# Substitutions in a nanobody against a CsbD-like protein

The target was the CsbD-like domain-containing protein from Rhodoferax sp. TH121.

Target sequence: MKDAARYWALVESNWKQLAGQAKAQWGKFTDEELTAIAGRREQFMGKLQEHYALSTLEVERQMAQWARKASEPWFKKPPEKDTPS

Starting nanobody, numbered sequentially: QVQLQESGGGLVQAGGSLRLSCAASGSISDFDYVGWYRQAPGKQRELVAHSFRGLSTIYADSVKGRFTISRDNAKNTVYLQMNSLKPEDTAVYYCNADRMDDDYDVYDYWGQGTQVTVSS

Computed backbone of the complex, before any changes:
């Protein structure tokens, strides 16, 4: 089961480490905005929509994908097994 | 089902350059992220570079200014240009692409890896 809200909880808990990655991915944020957002999902979503004029559905999709990717252990991601088919 | 195939790895002397290629069997413009990871012996796999939908690019600090990721959408190929190579760049390099569909299902694809060895 995929759970975007669960991934965002991890983003919020680790915001000091992840805010820079968010800035690199979505370059229109200022450092002051990211500090004020403090990892809160609704505030981040509102600023994304404001900066990029994205629909609510697309913003939610991008946030979910980013939160999932950021919550994976970057240095522990296992390689795909050789799969006979 | 998308397949990714890396090429261009090999043995190179420190200070040298290599260009890695990753050919995709489908359109790379459909992915959210395409990029490169590496794993050195005894270390965890780490991000080298990724591109978010062609809009932004993130590099690991250890490779900034030396490595460049690029895309050729017409050839469905992702490149990693590696300049000023150092022995600590020695690793297996993996191409990666992923996307999330409208149902929030994730498709995550990896290549088999290509060895890069940088000798002193």
């Amino acid at each position: 089961m995929k759970d975007a809200a669960r991934y965002w909880a991890l983003v919020e808990s680790n915001w000091k480490q992840l805010a820079g990655q968010a800035k690199a991915q979505w370059g229109k944020f200022t450092d002051e905005e990211l500090t004020a957002i403090a990892g809160r999902r609704e505030q981040f979503m509102g600023k994304l929509q404001e900066h990029y004029a994205l629909s609510t559905l697309e913003v939610e999709r991008q946030m979910a994908q980013w939160a999932r990717k950021a919550s994976e252990p970057w240095f522990k991601k296992p390689p795909e097994k050789d799969t006979p088919s | 089902q998308v397949q990714l195939q890396e090429s261009g790895g090999g043995l190179v002397q420190a200070g040298g350059s290599l260009r890695l290629s990753c050919a995709a069997s489908g359109s790379i413009s459909d992915f959210d992220y395409v990029g490169w990871y590496r794993q050195a012996p005894g270390k965890q796999r780490e991000l080298v570079a990724h591109s978010f939908r062609g809009l932004s690019t993130i590099y690991a600090d250890s490779v900034k200014g030396r490595f460049t990721i690029s895309r050729d959408n017409a050839k469905n190929t992702v490149y990693l240009q590696m300049n000023s190579l150092k022995p600590e760049d020695t690793a297996v390099y993996y191409c990666n692409a992923d996307r999330m569909d409208d149902d929030y299902d994730v498709y995550d694809y990896w290549g088999q890896g290509t060895q890069v060895t940088v000798s002193s």

All structures and binding effects were computed rather than measured.

## Step 1: D32Q, S56I and R99Y

Asp32 in CDR1 formed a salt bridge with the target's Arg61 and a hydrogen bond to Gln65. Ser56 in CDR2 hydrogen-bonded to the target's Gln25 backbone, while Arg99 in CDR3 only grazed Gln65. In terms of predicted binding, these substitutions were a large setback from the starting baseline. No reliable pose emerged. Losing the salt bridge may have mattered, but the effects could not be separated.

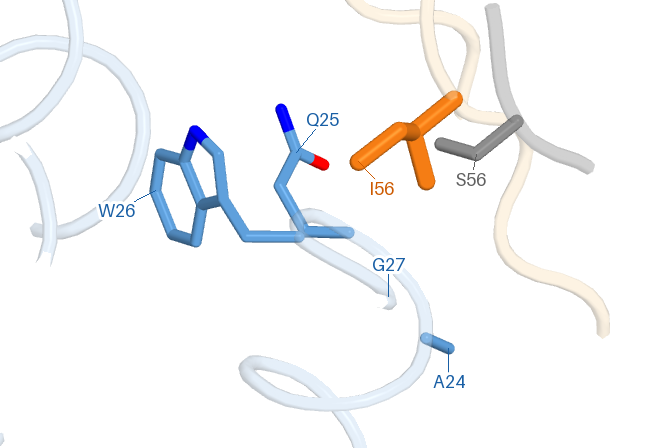
S56I beside the target's Ala24, Gln25 and Trp26, with the old side chain gray, the new one orange and target residues blue. Throughout, dashed lines are the polar contacts of just the one model drawn; only those that persist from model to model count as bonds in the text.

## Step 2: D98W and D101V

In CDR3, Asp98 hydrogen-bonded to the target's Gln65 and paired with Lys69, whereas Asp101 just brushed Arg61. Our calculations indicated that the pair strongly disfavored complex formation. The variant could not be placed with confidence, and I suspect the loss of Asp98's polar contacts contributed.

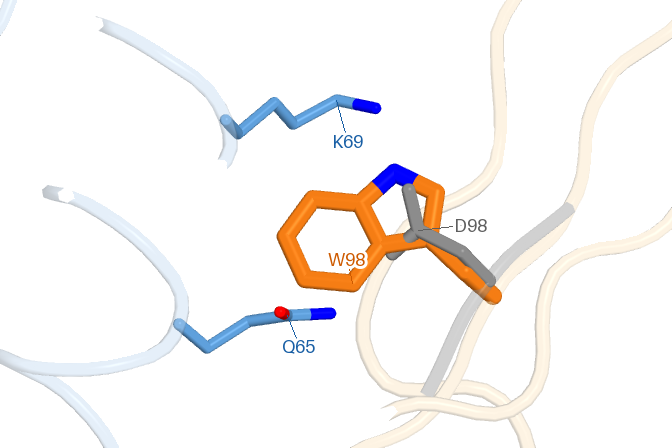
D98W near the target's Gln65 and Lys69, with the variant superposed on the earlier pose.

## Step 3: Y33W and V106P

Tyr33 in CDR1 hydrogen-bonded to the target's Gln25 and lay against Gln65 and Lys69. Val106 in CDR3 rested on the target's Arg68. The substitutions yielded a binder predicted to grip far less firmly than the baseline. Its pose was uncertain, leaving no contacts to explain the loss, though proline may have constrained the loop unfavorably.

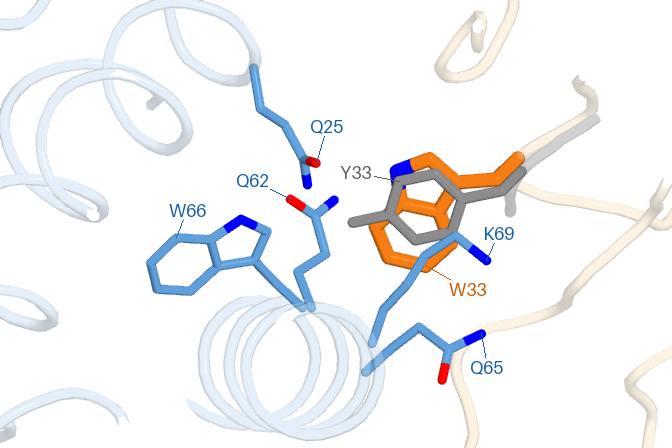
Y33W among the target's Gln25, Gln65 and Lys69, with the variant overlaid on the earlier pose.

## Step 4: I58E

Ile58 in CDR2 leaned on the target's Ala24. For predicted binding, I58E was a step backward, and no dependable pose resulted. A carboxylate is costly to strip of water, and an alanine methyl group probably offered little in return.

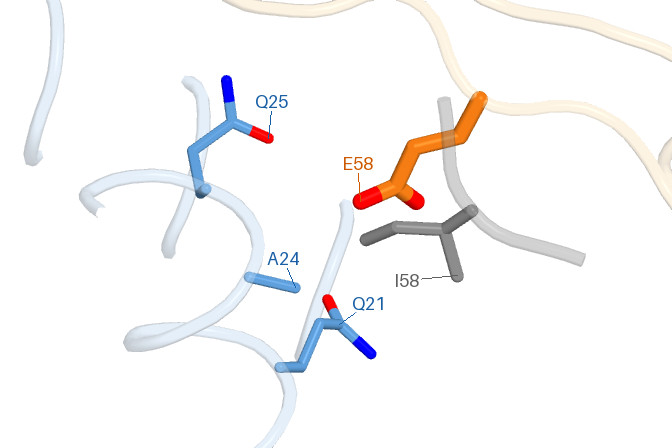
I58E beside the target's Gln21, Ala24 and Gln25.

## Step 5: D98W

Here Asp98, the partner of the target's Gln65 and Lys69, was replaced alone. Our calculations indicated that D98W disfavored complex formation, though less severely than together with D101V. The pose was again unresolved. Tryptophan cannot form a salt bridge and may have been too bulky here.

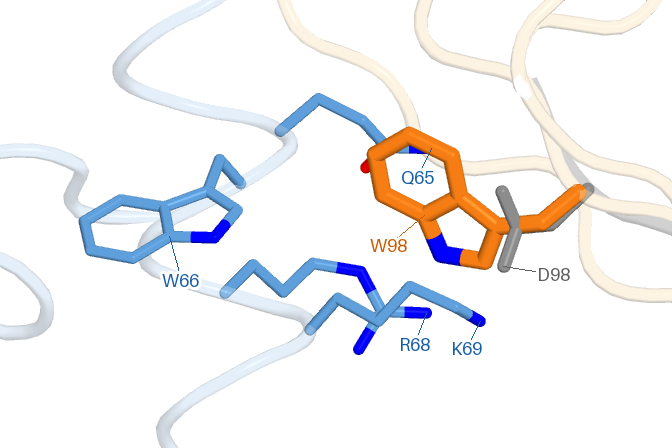
D98W near the target's Gln65, Arg68 and Lys69, with the variant superposed on the earlier pose.

## Step 6: S56P

Ser56 sat against the target's Gln25 and hydrogen-bonded to its backbone. S56P yielded a binder predicted to grip more firmly, which became the baseline. Pro56 bonded to Gln25 through its own backbone, and the pose shifted. The binder's Phe52 gained contact with the target's Gln65, Trp66 and Lys69, while Tyr33 left Gln25. Proline's rigidity may have helped seat CDR2 against the target's helices.

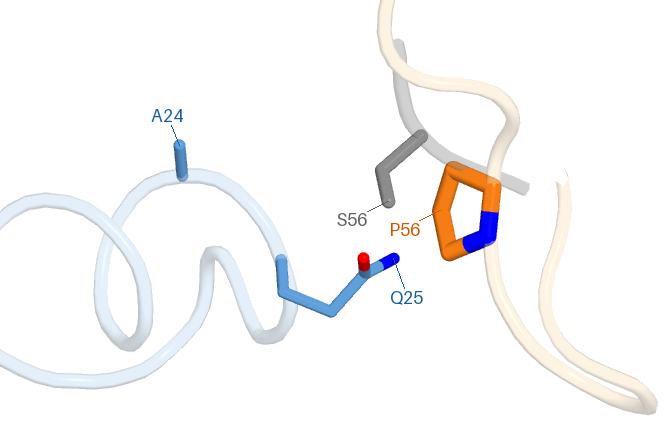
S56P next to the target's Ala24 and Gln25.

## Step 7: Y33W, L55R and Y104L

Tyr33 now touched the target's Gln65 and Lys69, Leu55 in CDR2 touched Gln25, Trp26 and Gln62, and Tyr104 in CDR3 touched Glu60, Arg61 and Ala64. In predicted binding, the combination fell behind the baseline. Trp33 kept the tyrosine's partners, Leu104 met the target's Met1 and Arg61, and Arg55 hydrogen-bonded to the target's Tyr52 and Gln25 backbone. However, the pose moved, and Pro56 and Ile58 lost their hold on Gln25, which may have outweighed the new bonds.

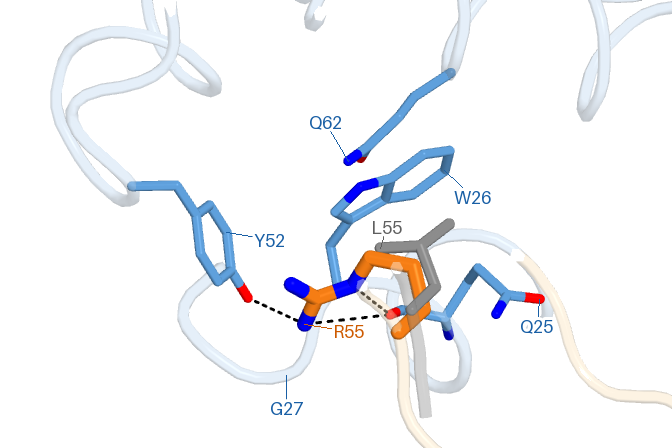
L55R among the target's Gln25, Trp26, Tyr52 and Gln62.

## Step 8: F52W

Phe52 in CDR2 nestled among the target's Gln25, Gln65, Trp66 and Lys69. Our calculations indicated that F52W alone strongly disfavored complex formation. No trustworthy pose was found, so perhaps the larger ring did not fit with the neighbors it had in this design.

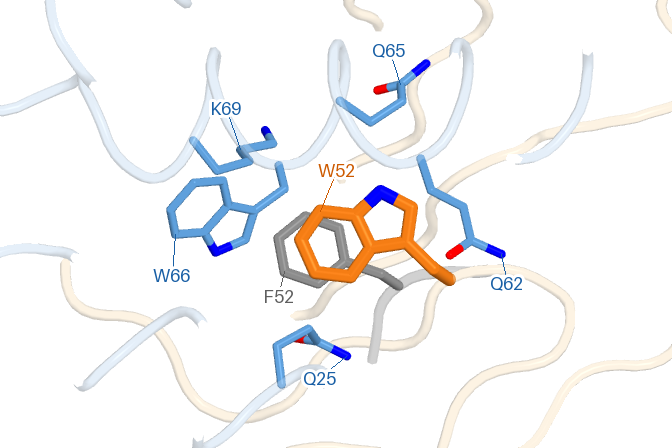
F52W surrounded by the target's Gln25, Gln65, Trp66 and Lys69.

## Step 9: Y33W and F52W

Tyr33 and Phe52 shared the target's Gln65 and Lys69, with Phe52 also reaching Gln25 and Trp66. Replacing both yielded a binder predicted to grip less firmly than the baseline, though the loss was smaller than with F52W alone. Trp52 extended to the target's Trp26 and Gln62 and hydrogen-bonded to Gln65, while Trp33 reached Phe75. The cost may have lain in CDR3, where Asp98 and Met100 lost hydrogen bonds to the target's Gln65 and Arg61, respectively.

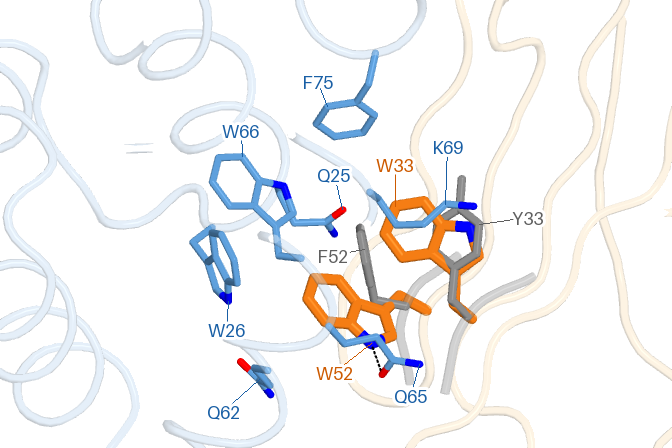
F52W and Y33W near the target's Trp26, Gln65, Lys69 and Phe75, with the old binder superposed on the new pose.

## Step 10: P56A, D101N and D108Y

Pro56 bonded to the target's Gln25, and Asp101 skimmed Arg61. Asp108 in CDR3 formed salt bridges with the target's Arg68 and Lys69, although it lay near the like-charged Glu72. For predicted binding, this set was a setback from the baseline. Ala56 kept the backbone bond, Asn101 made no lasting contact, and Tyr108 merely rested on Arg68. The lost salt bridges were a plausible cause, but the pose also shifted, and Asp98 and Met100 again lost their hydrogen bonds.

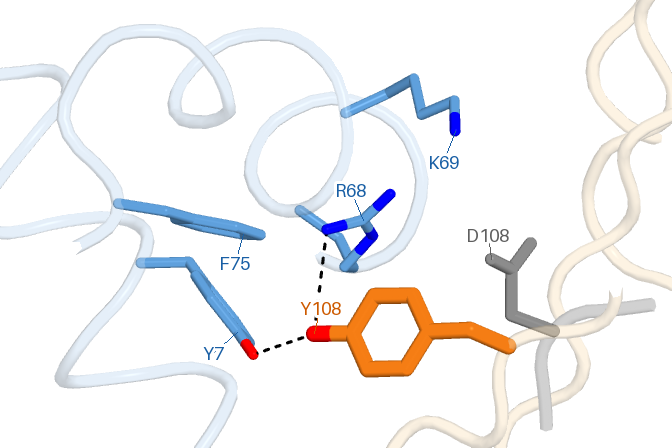
D108Y beside the target's Arg68 and Lys69.

## Step 11: Y33W, D102S and Y104F

Tyr33 lay on the target's Gln65 and Lys69, and Tyr104 on Glu60, Arg61 and Ala64, while Asp102 in CDR3 had no regular partner. Our calculations indicated that these substitutions disfavored complex formation. Trp33 retained only Lys69, Phe104 touched only the target's Met1, and Ser102 remained unengaged. Thinner coverage of the helix bearing Arg61 and Gln65 may have been responsible.

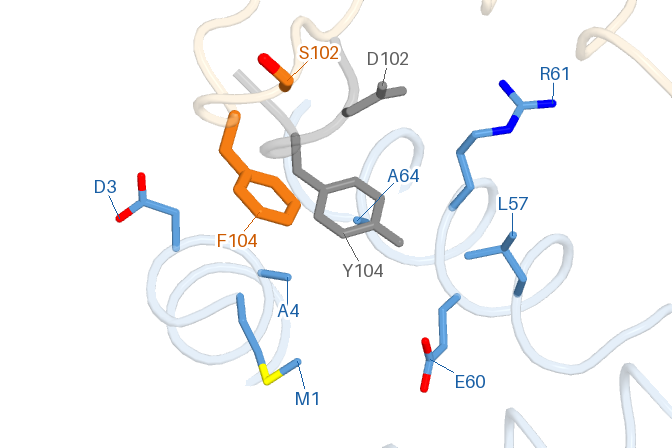
Y104F and D102S near the target's Met1, Glu60, Arg61 and Ala64.

## Step 12: Y33W, F52W and V106A

Tyr33 and Phe52 still flanked the target's Gln65 and Lys69, and Val106 rested on Arg68. Together, the substitutions yielded a binder predicted to grip more firmly, and it became the baseline. Trp52 made the same contacts as in step 9, Trp33 touched the target's Trp66, Lys69 and Phe75, and Ala106 stayed on Arg68. In the shifted pose, Asp32 and the backbone of Asp98 gained hydrogen bonds to Gln65.

Only V106A distinguished this design from step 9, so it tipped the balance in this background. The smaller side chain perhaps let CDR3 settle alongside the tryptophans.

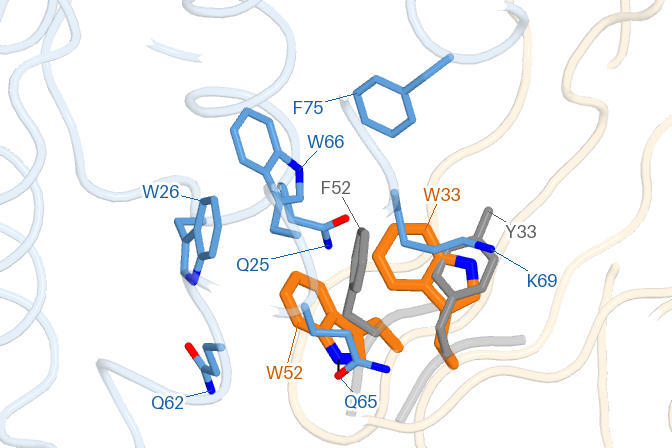
F52W and Y33W among the target's Trp26, Gln65, Trp66, Lys69 and Phe75.

## Step 13: I58P and D101Q

Ile58 covered the target's Ala24 and Gln25, and Asp101 had only a glancing contact with Arg61. In predicted binding, the pair fell far behind the baseline. Pro58 kept both partners, while Gln101 found no consistent one. The pose shifted, breaking the salt bridge between Asp32 and the target's Arg61. Proline may have distorted its strand, although the change at 101 could also have contributed.

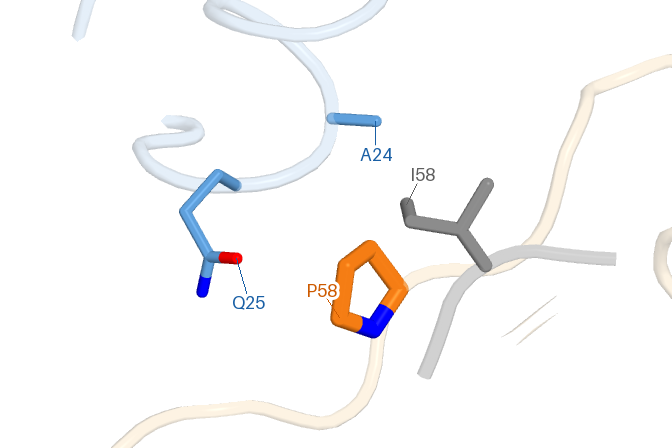
I58P against the target's Ala24 and Gln25.

## Step 14: D102Y and Y104L

Asp102 only brushed the target's Leu57 and Arg61. Tyr104 touched the target's Ala4 and Ala64 and hydrogen-bonded to Glu60. Our calculations indicated that the pair favored complex formation, so it entered the baseline. Tyr102 spread over the target's Leu57, Glu58 and Arg61 and hydrogen-bonded to Glu58, while Leu104 settled on Arg61 and Ala64. The binder's framework Arg45 also gained a salt bridge with the target's Glu72. Tyrosine probably suited this mixed nonpolar and acidic patch better than aspartate, but neither substitution was tested alone.

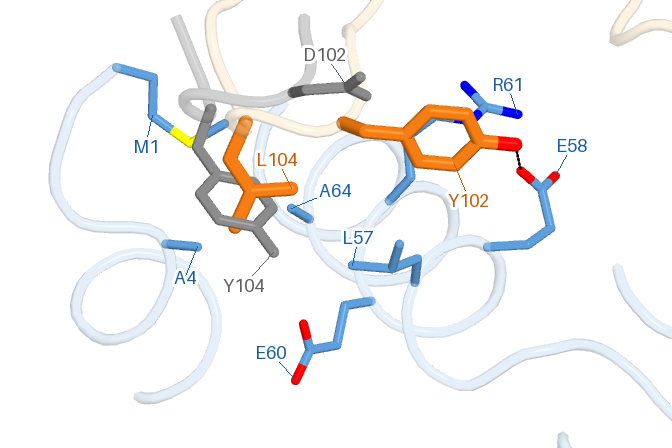
Y104L and D102Y along the target's Leu57, Glu58, Arg61 and Ala64.

## Step 15: P56V, I58Y and A106P

Pro56 held the target's Gln25, Ile58 lay on Ala24 and Gln25, and Ala106 touched Arg68. The substitutions yielded a binder predicted to grip far less firmly than the baseline. With no credible pose, the cause stayed open, although proline at 106 had also accompanied the large loss in step 3.

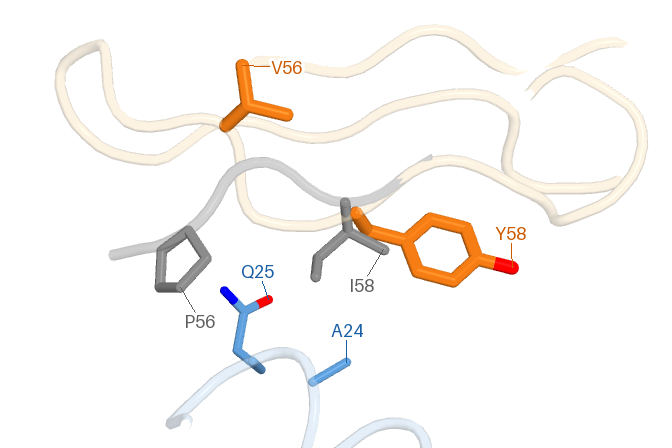
I58Y and P56V near the target's Ala24 and Gln25, with the variant overlaid on the earlier pose.

## Step 16: W52F

Trp52 spanned the target's Gln25, Trp26, Gln62, Gln65 and Trp66 and hydrogen-bonded to Gln65. In terms of predicted binding, restoring phenylalanine was a large step backward. Phe52 lost Trp26 and the hydrogen bond, and the binder's Asp32 and Trp33 also lost contacts with Gln65. The indole's reach and NH group apparently mattered once Trp33 and Ala106 were present, although the same ring had been unfavorable in step 8.

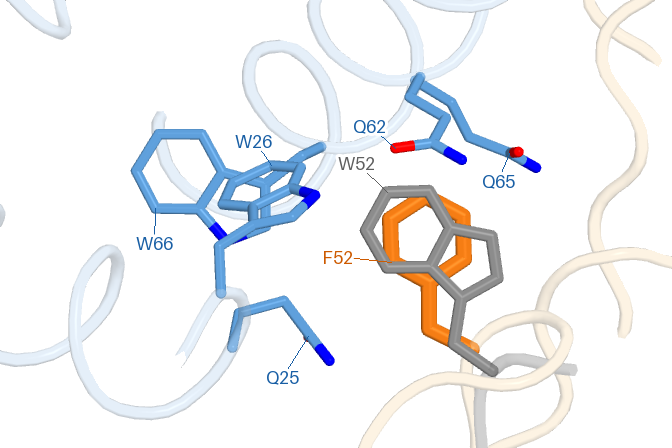
W52F among the target's Gln25, Trp26, Gln62, Gln65 and Trp66.

## What the target wants from a binder

The best design came from step 14 and carried Y33W, F52W, S56P, D102Y, Y104L and V106A. It was predicted to bind far better than the start, with a confidently modelled interface.

Final sequence: QVQLQESGGGLVQAGGSLRLSCAASGSISDFDWVGWYRQAPGKQRELVAHSWRGLPTIYADSVKGRFTISRDNAKNTVYLQMNSLKPEDTAVYYCNADRMDYDLDAYDYWGQGTQVTVSS

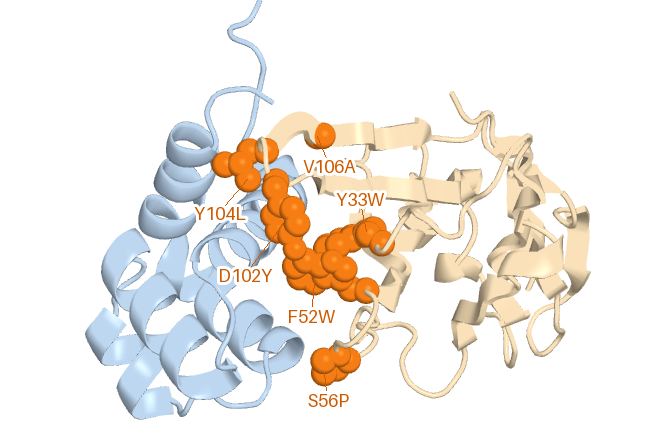
The final complex, with the target pale blue, the binder pale orange and side chains differing from the start as orange spheres.

The predictions favored acidic partners for the target's basic helical face: Asp32 for Arg61, and Asp98 and Asp108 for Arg68 and Lys69. They favored Trp52 between the target's Trp26 and Gln65, but only together with Trp33 and a small Ala106. Rigid Pro56 and nonpolar Ile58 suited the target's Ala24 and Gln25. Toward the target's Leu57 to Ala64, they favored Tyr102 for packing and hydrogen bonding, accompanied by aliphatic Met100 and Leu104.

The predictions argued against tryptophan at 98, glutamate at 58, and changing 52 without regard to its neighbors. Removing Asp32 or Asp108, or placing proline at 58 or 106, also looked unfavorable, though those substitutions were only seen in combination with others.